Biochemist: A tyrosine beside a phenylalanine marks the tail of our target, a bacterial BrnT family toxin. The target sequence is: MQKGDNLLNFEWDEEKNQLNLKKHGIDFETAMLVFNDLQRIEIYDVEHSINEDRYNTIGMVHDVLFVVYTERKENIRLISARTATKTERSIYYDTDSYFG

The starting minibinder, 77 residues long, is: PDYVLIDLKVPPITNEQKKAVTFAAAREYGGDGYVLIEHDGRLFLIITDPAVARAMTPEDVEAYRQAFRRLVERVLQ

Co-folded model of the target and the binder:
Amino acid sequence: MQKGDNLLNFEWDEEKNQLNLKKHGIDFETAMLVFNDLQRIEIYDVEHSINEDRYNTIGMVHDVLFVVYTERKENIRLISARTATKTERSIYYDTDSYFG
Amino acid sequence: PDYVLIDLKVPPITNEQKKAVTFAAAREYGGDGYVLIEHDGRLFLIITDPAVARAMTPEDVEAYRQAFRRLVERVLQ
Repeated sequence: MQKGDNLLNFEWDEEKNQLNLKKHGIDFETAMLVFNDLQRIEIYDVEHSINEDRYNTIGMVHDVLFVVYTERKENIRLISARTATKTERSIYYDTDSYFG
Repeated sequence: PDYVLIDLKVPPITNEQKKAVTFAAAREYGGDGYVLIEHDGRLFLIITDPAVARAMTPEDVEAYRQAFRRLVERVLQ
């Protein structure tokens, strides 16, 4: 099993979770399921990785999501989650088809 | 399409190596118009500037592939 094959521990700011649900219709309990998608795309966000490593992932949870997270020791800290744009969705399917 | 996906065809790299390559690319080429992505240890380059992507020929794709492969090799030295 590649990355994410061990038990993952998730954390988040509950106020940000509620704002994300209100703004995007997605709560972080749903967003964390993106890490079960073996076909997900991982992006290292060098621009925003100043004091800690920041990542974006594109993966499937009923719909293709764009999930922003950081790593805190052994925890995944969720920052935001939204549905993918048209372009992001197309990229996801192109990479999935490439490996599928 | 408004993007081009390029398999860099490099051997699998570690997460630390991926971060180093991403920093090096940003230093050399800036941070706009492309993104480096990873899936299952394999590194891809996506050209995200729509005007550039639509104008790319197969020769352009290979030129980008080789330029980024050389960057990866330099970082891993």

Structural biologist: The structures and binding effects are all predictions, so they may be mistaken.

Biochemist: Binder Ile37, on the second strand, rests against target Ile41 and Ile43. What would you expect I37Y to do to binding?

Structural biologist: Probably weaken it. The mutant has no reliable placement on the target. Tyrosine may be too bulky and polar for that pair of isoleucines.

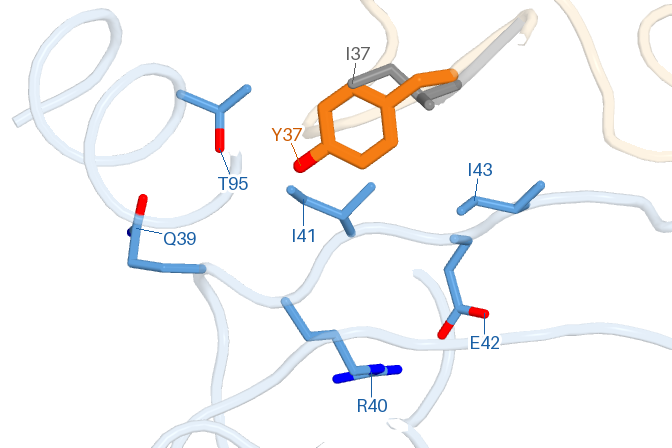
I37Y overlaid on the earlier pose, with the old side chain gray, the new one orange, and target residues including Ile41 and Ile43 blue. The close-ups each come from a single predicted structure, whose polar contacts are dashed; the discussion ignores those that don't recur across predictions.

Biochemist: Binder Tyr3, in a loop, touches target Ser90, Ile91 and Asp94, hydrogen bonding to the serine's backbone and the aspartate. Does Y3M improve or spoil binding?

Structural biologist: It is predicted to spoil it. No convincing complex emerges, perhaps because methionine lacks both the ring and the hydroxyl behind those contacts.

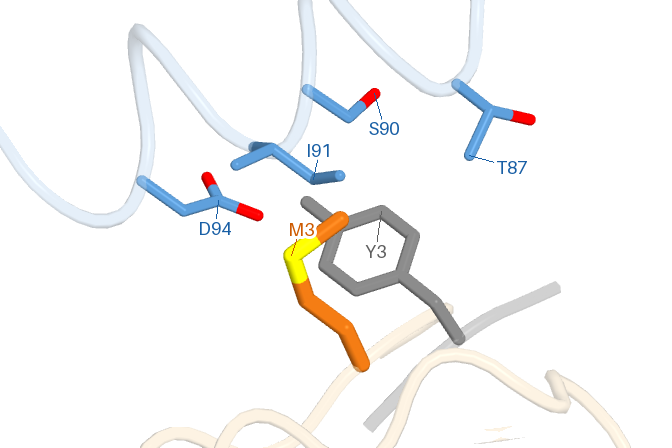
Y3M beside target Thr87, Ser90, Ile91 and Asp94.

Biochemist: Thr22 and Phe23, on the binder's first helix, both meet target Tyr44 and Val46. With T22L and F23V, would it hold more firmly?

Structural biologist: No, about as firmly as before, by prediction. Binder Leu22 keeps both partners, while Val23 has no lasting contact. The larger leucine may offset the missing ring. The starting design remains our baseline, the best so far.

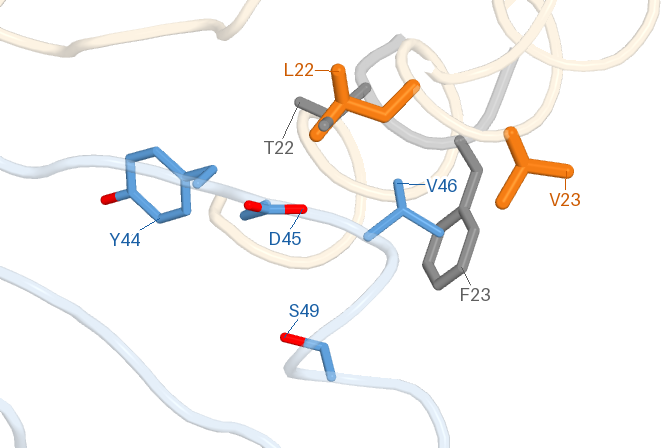
T22L and F23V near target Tyr44 and Val46.

Biochemist: Binder His39, on the second strand, hydrogen bonds to target Gln39 and touches Phe99. What's the likely effect of H39K?

Structural biologist: Likely a large gain in binding. The lysine keeps the bond to target Gln39, lies against Thr95 and forms a salt bridge with Asp96. Its reach and positive charge probably suit that acidic spot. This mutant becomes the baseline.

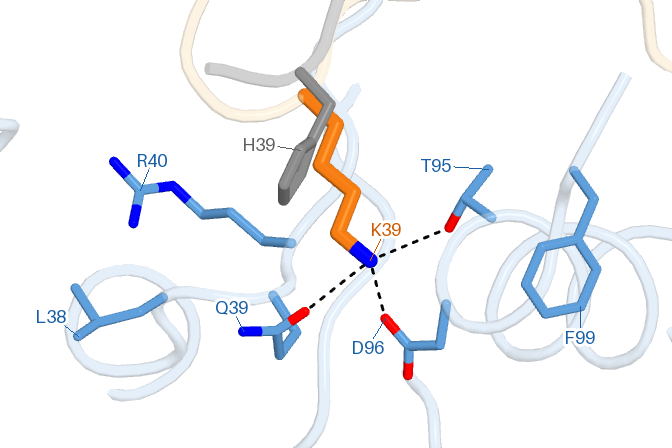
H39K among target Gln39, Thr95, Asp96 and Phe99.

Biochemist: Binder Asn15, on the first helix, touches target Tyr55 and hydrogen bonds to it. Would N15Q help or hurt?

Structural biologist: Neither, really, as modelled. Glutamine still touches the tyrosine but loses the hydrogen bond, which suggests that bond contributes little. The baseline stands.

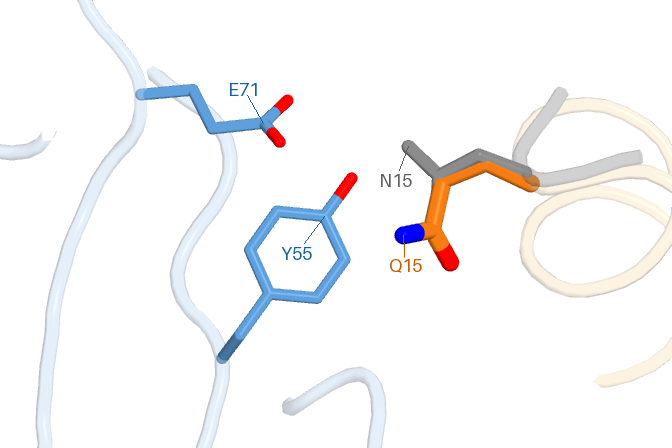
N15Q beside target Tyr55 and Glu71.

Biochemist: The binder's helical Lys18 only grazes target Glu42, Tyr44 and Tyr55, and its second-strand Val35 brushes target Ile43. How do K18G and V35I together alter the interaction?

Structural biologist: The predicted interaction is greatly diminished. Binder Gly18 makes no lasting contact, Ile35 remains marginal, and the binder shifts on the target. Glycine may loosen the helix, though I cannot separate the two mutations.

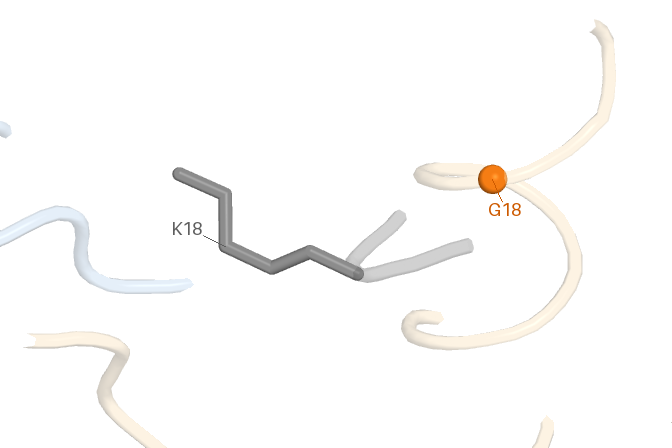
K18G, with the old binder overlaid on the new pose and no target residue near enough to draw.

Biochemist: Binder Leu5, on the first strand, lies against target Asp94, Thr95 and Tyr98. Binder Glu38, on the second, pairs backbones with target Glu42. What do you expect L5Q with E38D to do to binding?

Structural biologist: Probably weaken it severely. The mutant finds no dependable binding arrangement. Glutamine gives up a hydrophobic surface and aspartate generally suits strands poorly, so either could be responsible.

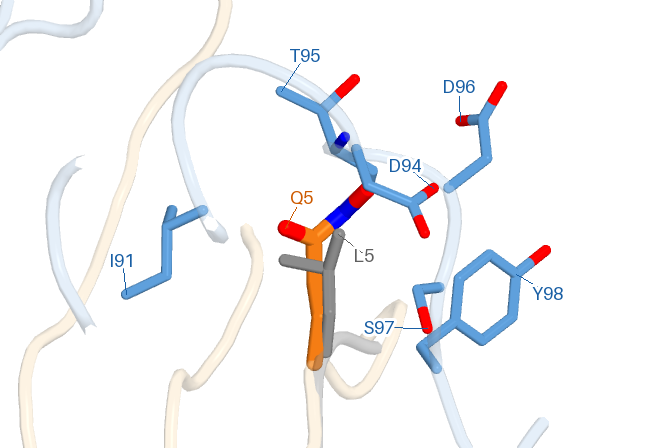
L5Q near target Asp94, Thr95 and Tyr98.

Biochemist: Back to binder Asn15 and its bond to target Tyr55. Does N15E tend to improve or spoil binding?

Structural biologist: It tends to spoil it in the predictions. Glutamate keeps the bond, but binder Tyr3 and Asp7 lose contacts elsewhere. Repulsion from nearby target Glu71 could explain why it fares worse than neutral glutamine.

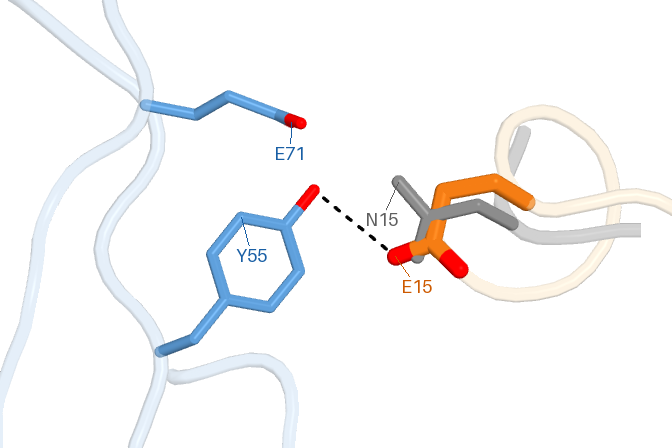
N15E beside target Tyr55 and Glu71.

Biochemist: Binder Lys19, on the first helix, leans on target Tyr44 and forms a salt bridge with Asp53. Would K19V give a firmer hold?

Structural biologist: No, the computed hold is much less firm. Valine touches target Tyr44 and Tyr55, but that apparently cannot replace the charge pair.

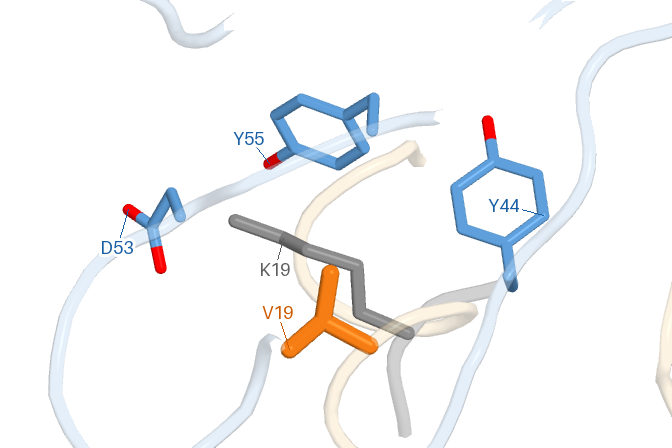
K19V with target Tyr44, Asp53 and Tyr55.

Biochemist: Binder Glu38 meets target Glu42 through a backbone hydrogen bond. What's the likely effect of E38R?

Structural biologist: Likely a large loss in binding. Arginine keeps that bond and even adds a salt bridge to the same glutamate, while binder Asn15 loses target Tyr55. The local contacts don't explain the loss.

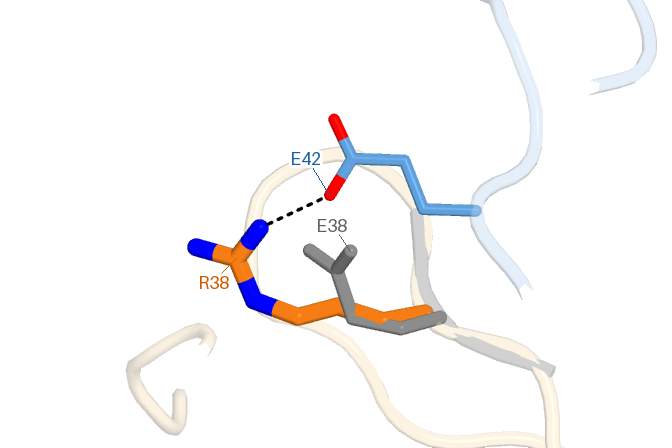
E38R opposite target Glu42.

Biochemist: In the baseline, binder Tyr3 touches target Thr87, Ser90 and Ile91 and hydrogen bonds to Ser90 and Asp94. Binder Ile6, on the first strand, has no regular partner. Would Y3F with I6R help or hurt?

Structural biologist: Hurt badly, as modelled. Binder Phe3 still meets the target helix, without the hydrogen bonds, and Arg6 bonds to target Tyr98. The missing hydroxyl may matter, but the arginine could share the blame.

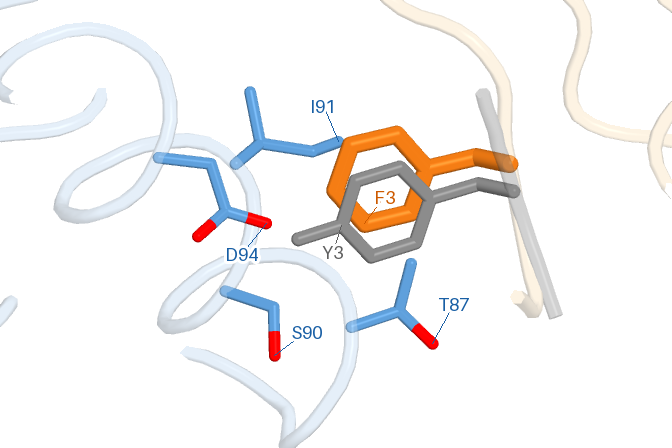
Y3F against target Thr87, Ser90, Ile91 and Asp94.

Biochemist: How does E38K alter the interaction, at the binder position that pairs backbones with target Glu42?

Structural biologist: The computed interaction is sharply diminished. The pairing survives, but binder Asn15 again loses target Tyr55, and binder Lys39 loses its bond to target Gln39. Both positive replacements may disturb how the binder sits.

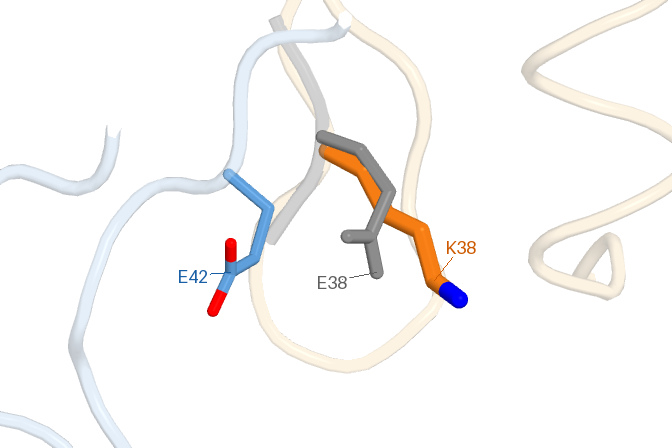
E38K opposite target Glu42.

Biochemist: Binder Asn15 bonds to target Tyr55, and binder Ile46, on the third strand, contacts target Ile91. What would you expect N15K with I46V to do to binding?

Structural biologist: Probably strengthen it. Binder Lys15 touches the tyrosine and forms a salt bridge with target Glu71, while binder Val46 still reaches target Ile91. The charge pair is a plausible cause, given the glutamine and glutamate results, but neither mutation is tested alone. Both join the baseline.

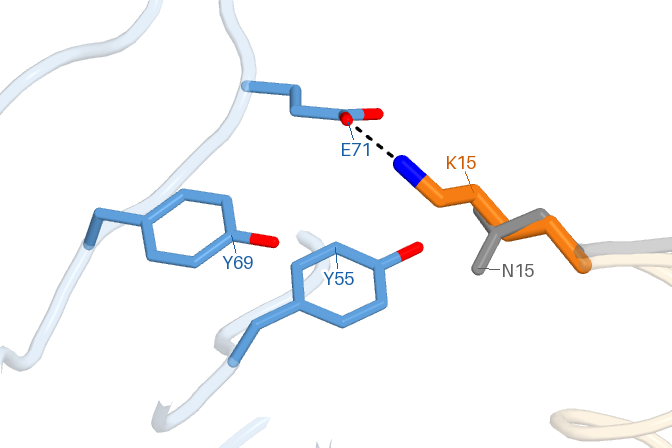
N15K with target Tyr55, Tyr69 and Glu71.

Biochemist: Binder Lys19 engages target Tyr44 and Asp53, while binder Leu36, on the second strand, skims target Ile43. Does K19V with L36W improve or spoil binding?

Structural biologist: It is expected to spoil it. Binder Trp36 lies against target Tyr44 and pairs backbones with it, but binder Val19 only grazes target Ser49 and Glu52. The added contacts seem not to repay the lost salt bridge.

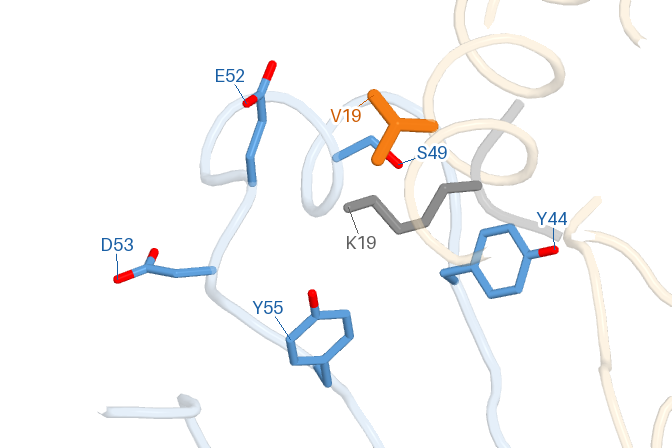
K19V near target Tyr44, Ser49, Glu52 and Asp53.

Biochemist: If K19I replaced that same lysine beside target Tyr44 and Asp53, would the binder hold more firmly?

Structural biologist: No, far less firmly, by prediction. Isoleucine contacts target Tyr44 and Tyr55, much as valine alone does. Neither can pair with target Asp53, which is probably their shared weakness.

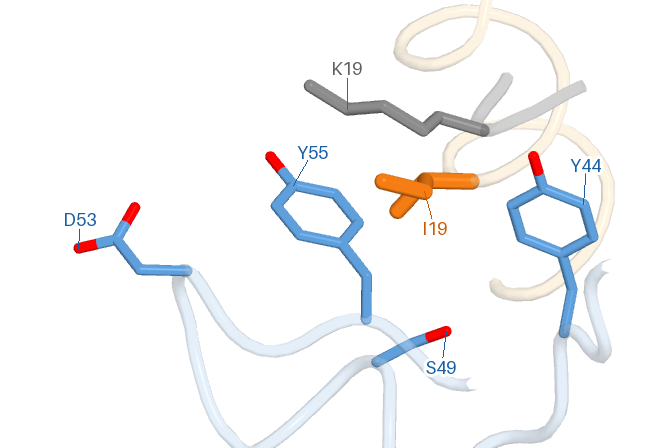
K19I with target Tyr44, Asp53 and Tyr55.

Biochemist: Binder Asp7, on the first strand, touches target Tyr98 and bonds to it through the binder backbone. What's the likely effect of D7N?

Structural biologist: Likely no real change. Asparagine merely brushes target Gly100, so those earlier contacts appear dispensable. The baseline keeps aspartate.

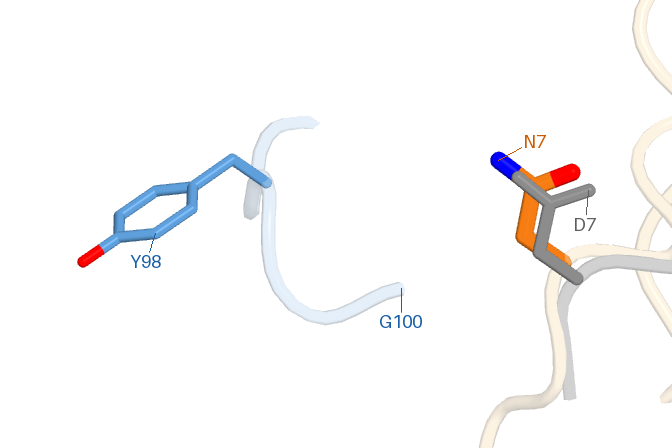
D7N near target Tyr98 and Gly100.

Biochemist: Binder Ile6 has no persistent contact with the target. Would I6Y help or hurt?

Structural biologist: Hurt, according to the prediction. Tyrosine finds no partner either, and binder Tyr3, Leu5 and Lys39 each lose a contact. The effect may be indirect, but its cause is unclear.

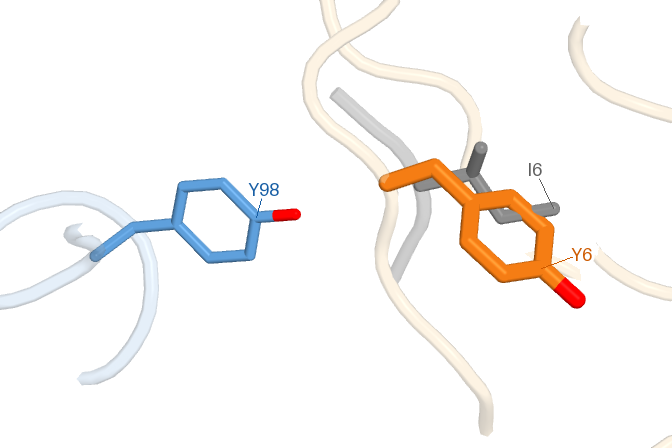
I6Y near target Tyr98.

Biochemist: Binder Asp40, in the loop after the second strand, makes no sustained contact. How does D40R alter the interaction?

Structural biologist: The predicted interaction is enhanced. Arginine hydrogen bonds to target Gln39 and lies against Phe99. Binder Lys39 now bonds to the backbones of target Gln39 and Tyr92. Longer reach probably helps, as may removing a negative charge near an acidic surface. This mutation joins the baseline.

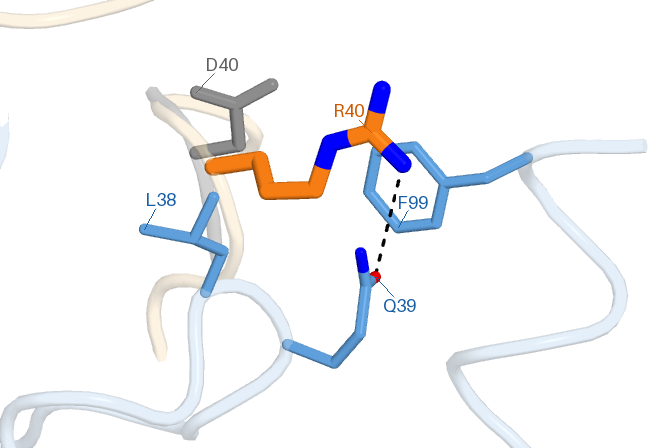
D40R beside target Leu38, Gln39 and Phe99.

Biochemist: Which design comes out best overall?

Structural biologist: The one carrying N15K, H39K, D40R and I46V. It is predicted to bind far better than the start, with a confidently modelled interface. Its sequence is: PDYVLIDLKVPPITKEQKKAVTFAAAREYGGDGYVLIEKRGRLFLVITDPAVARAMTPEDVEAYRQAFRRLVERVLQ

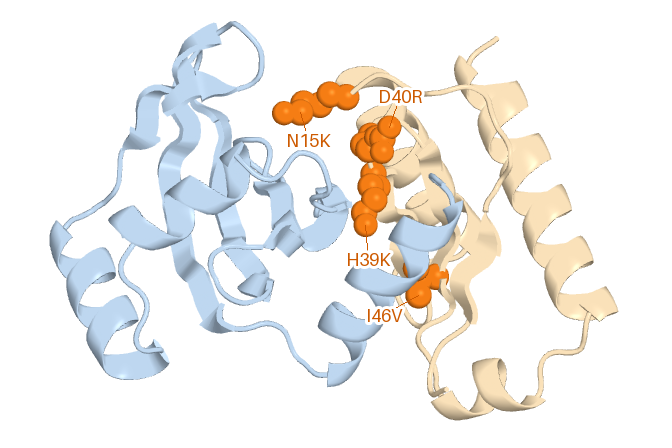
The whole final complex, with the target pale blue, the binder pale orange, and side chains that differ from the start as orange spheres.

Biochemist: So what does this target want from a binder?

Structural biologist: The predictions favor long, positive side chains in particular places. Binder Lys15, Lys19 and Lys39 pair with target Glu71, Asp53 and Asp96, respectively, and binder Arg40 reaches target Gln39 and Phe99.

They also favor keeping binder Tyr3, whose ring and hydroxyl fit the helix around target Ser90, and a compact hydrophobic side chain at binder position 37, against target Ile41 and Ile43. Binder Leu5 and Phe44 cover target Thr95 and Tyr98, though neither is tested alone. Binder positions 7, 22 and 23 seem more forgiving.

They disfavor a negative charge at binder position 15, branched hydrophobic residues at 19, tyrosine at 6 or 37, and possibly glycine in the first helix. Positive charge does not suit every position either: binder Glu38, whose backbone pairs with the target strand, is best left as glutamate, even though arginine there offers a modelled salt bridge.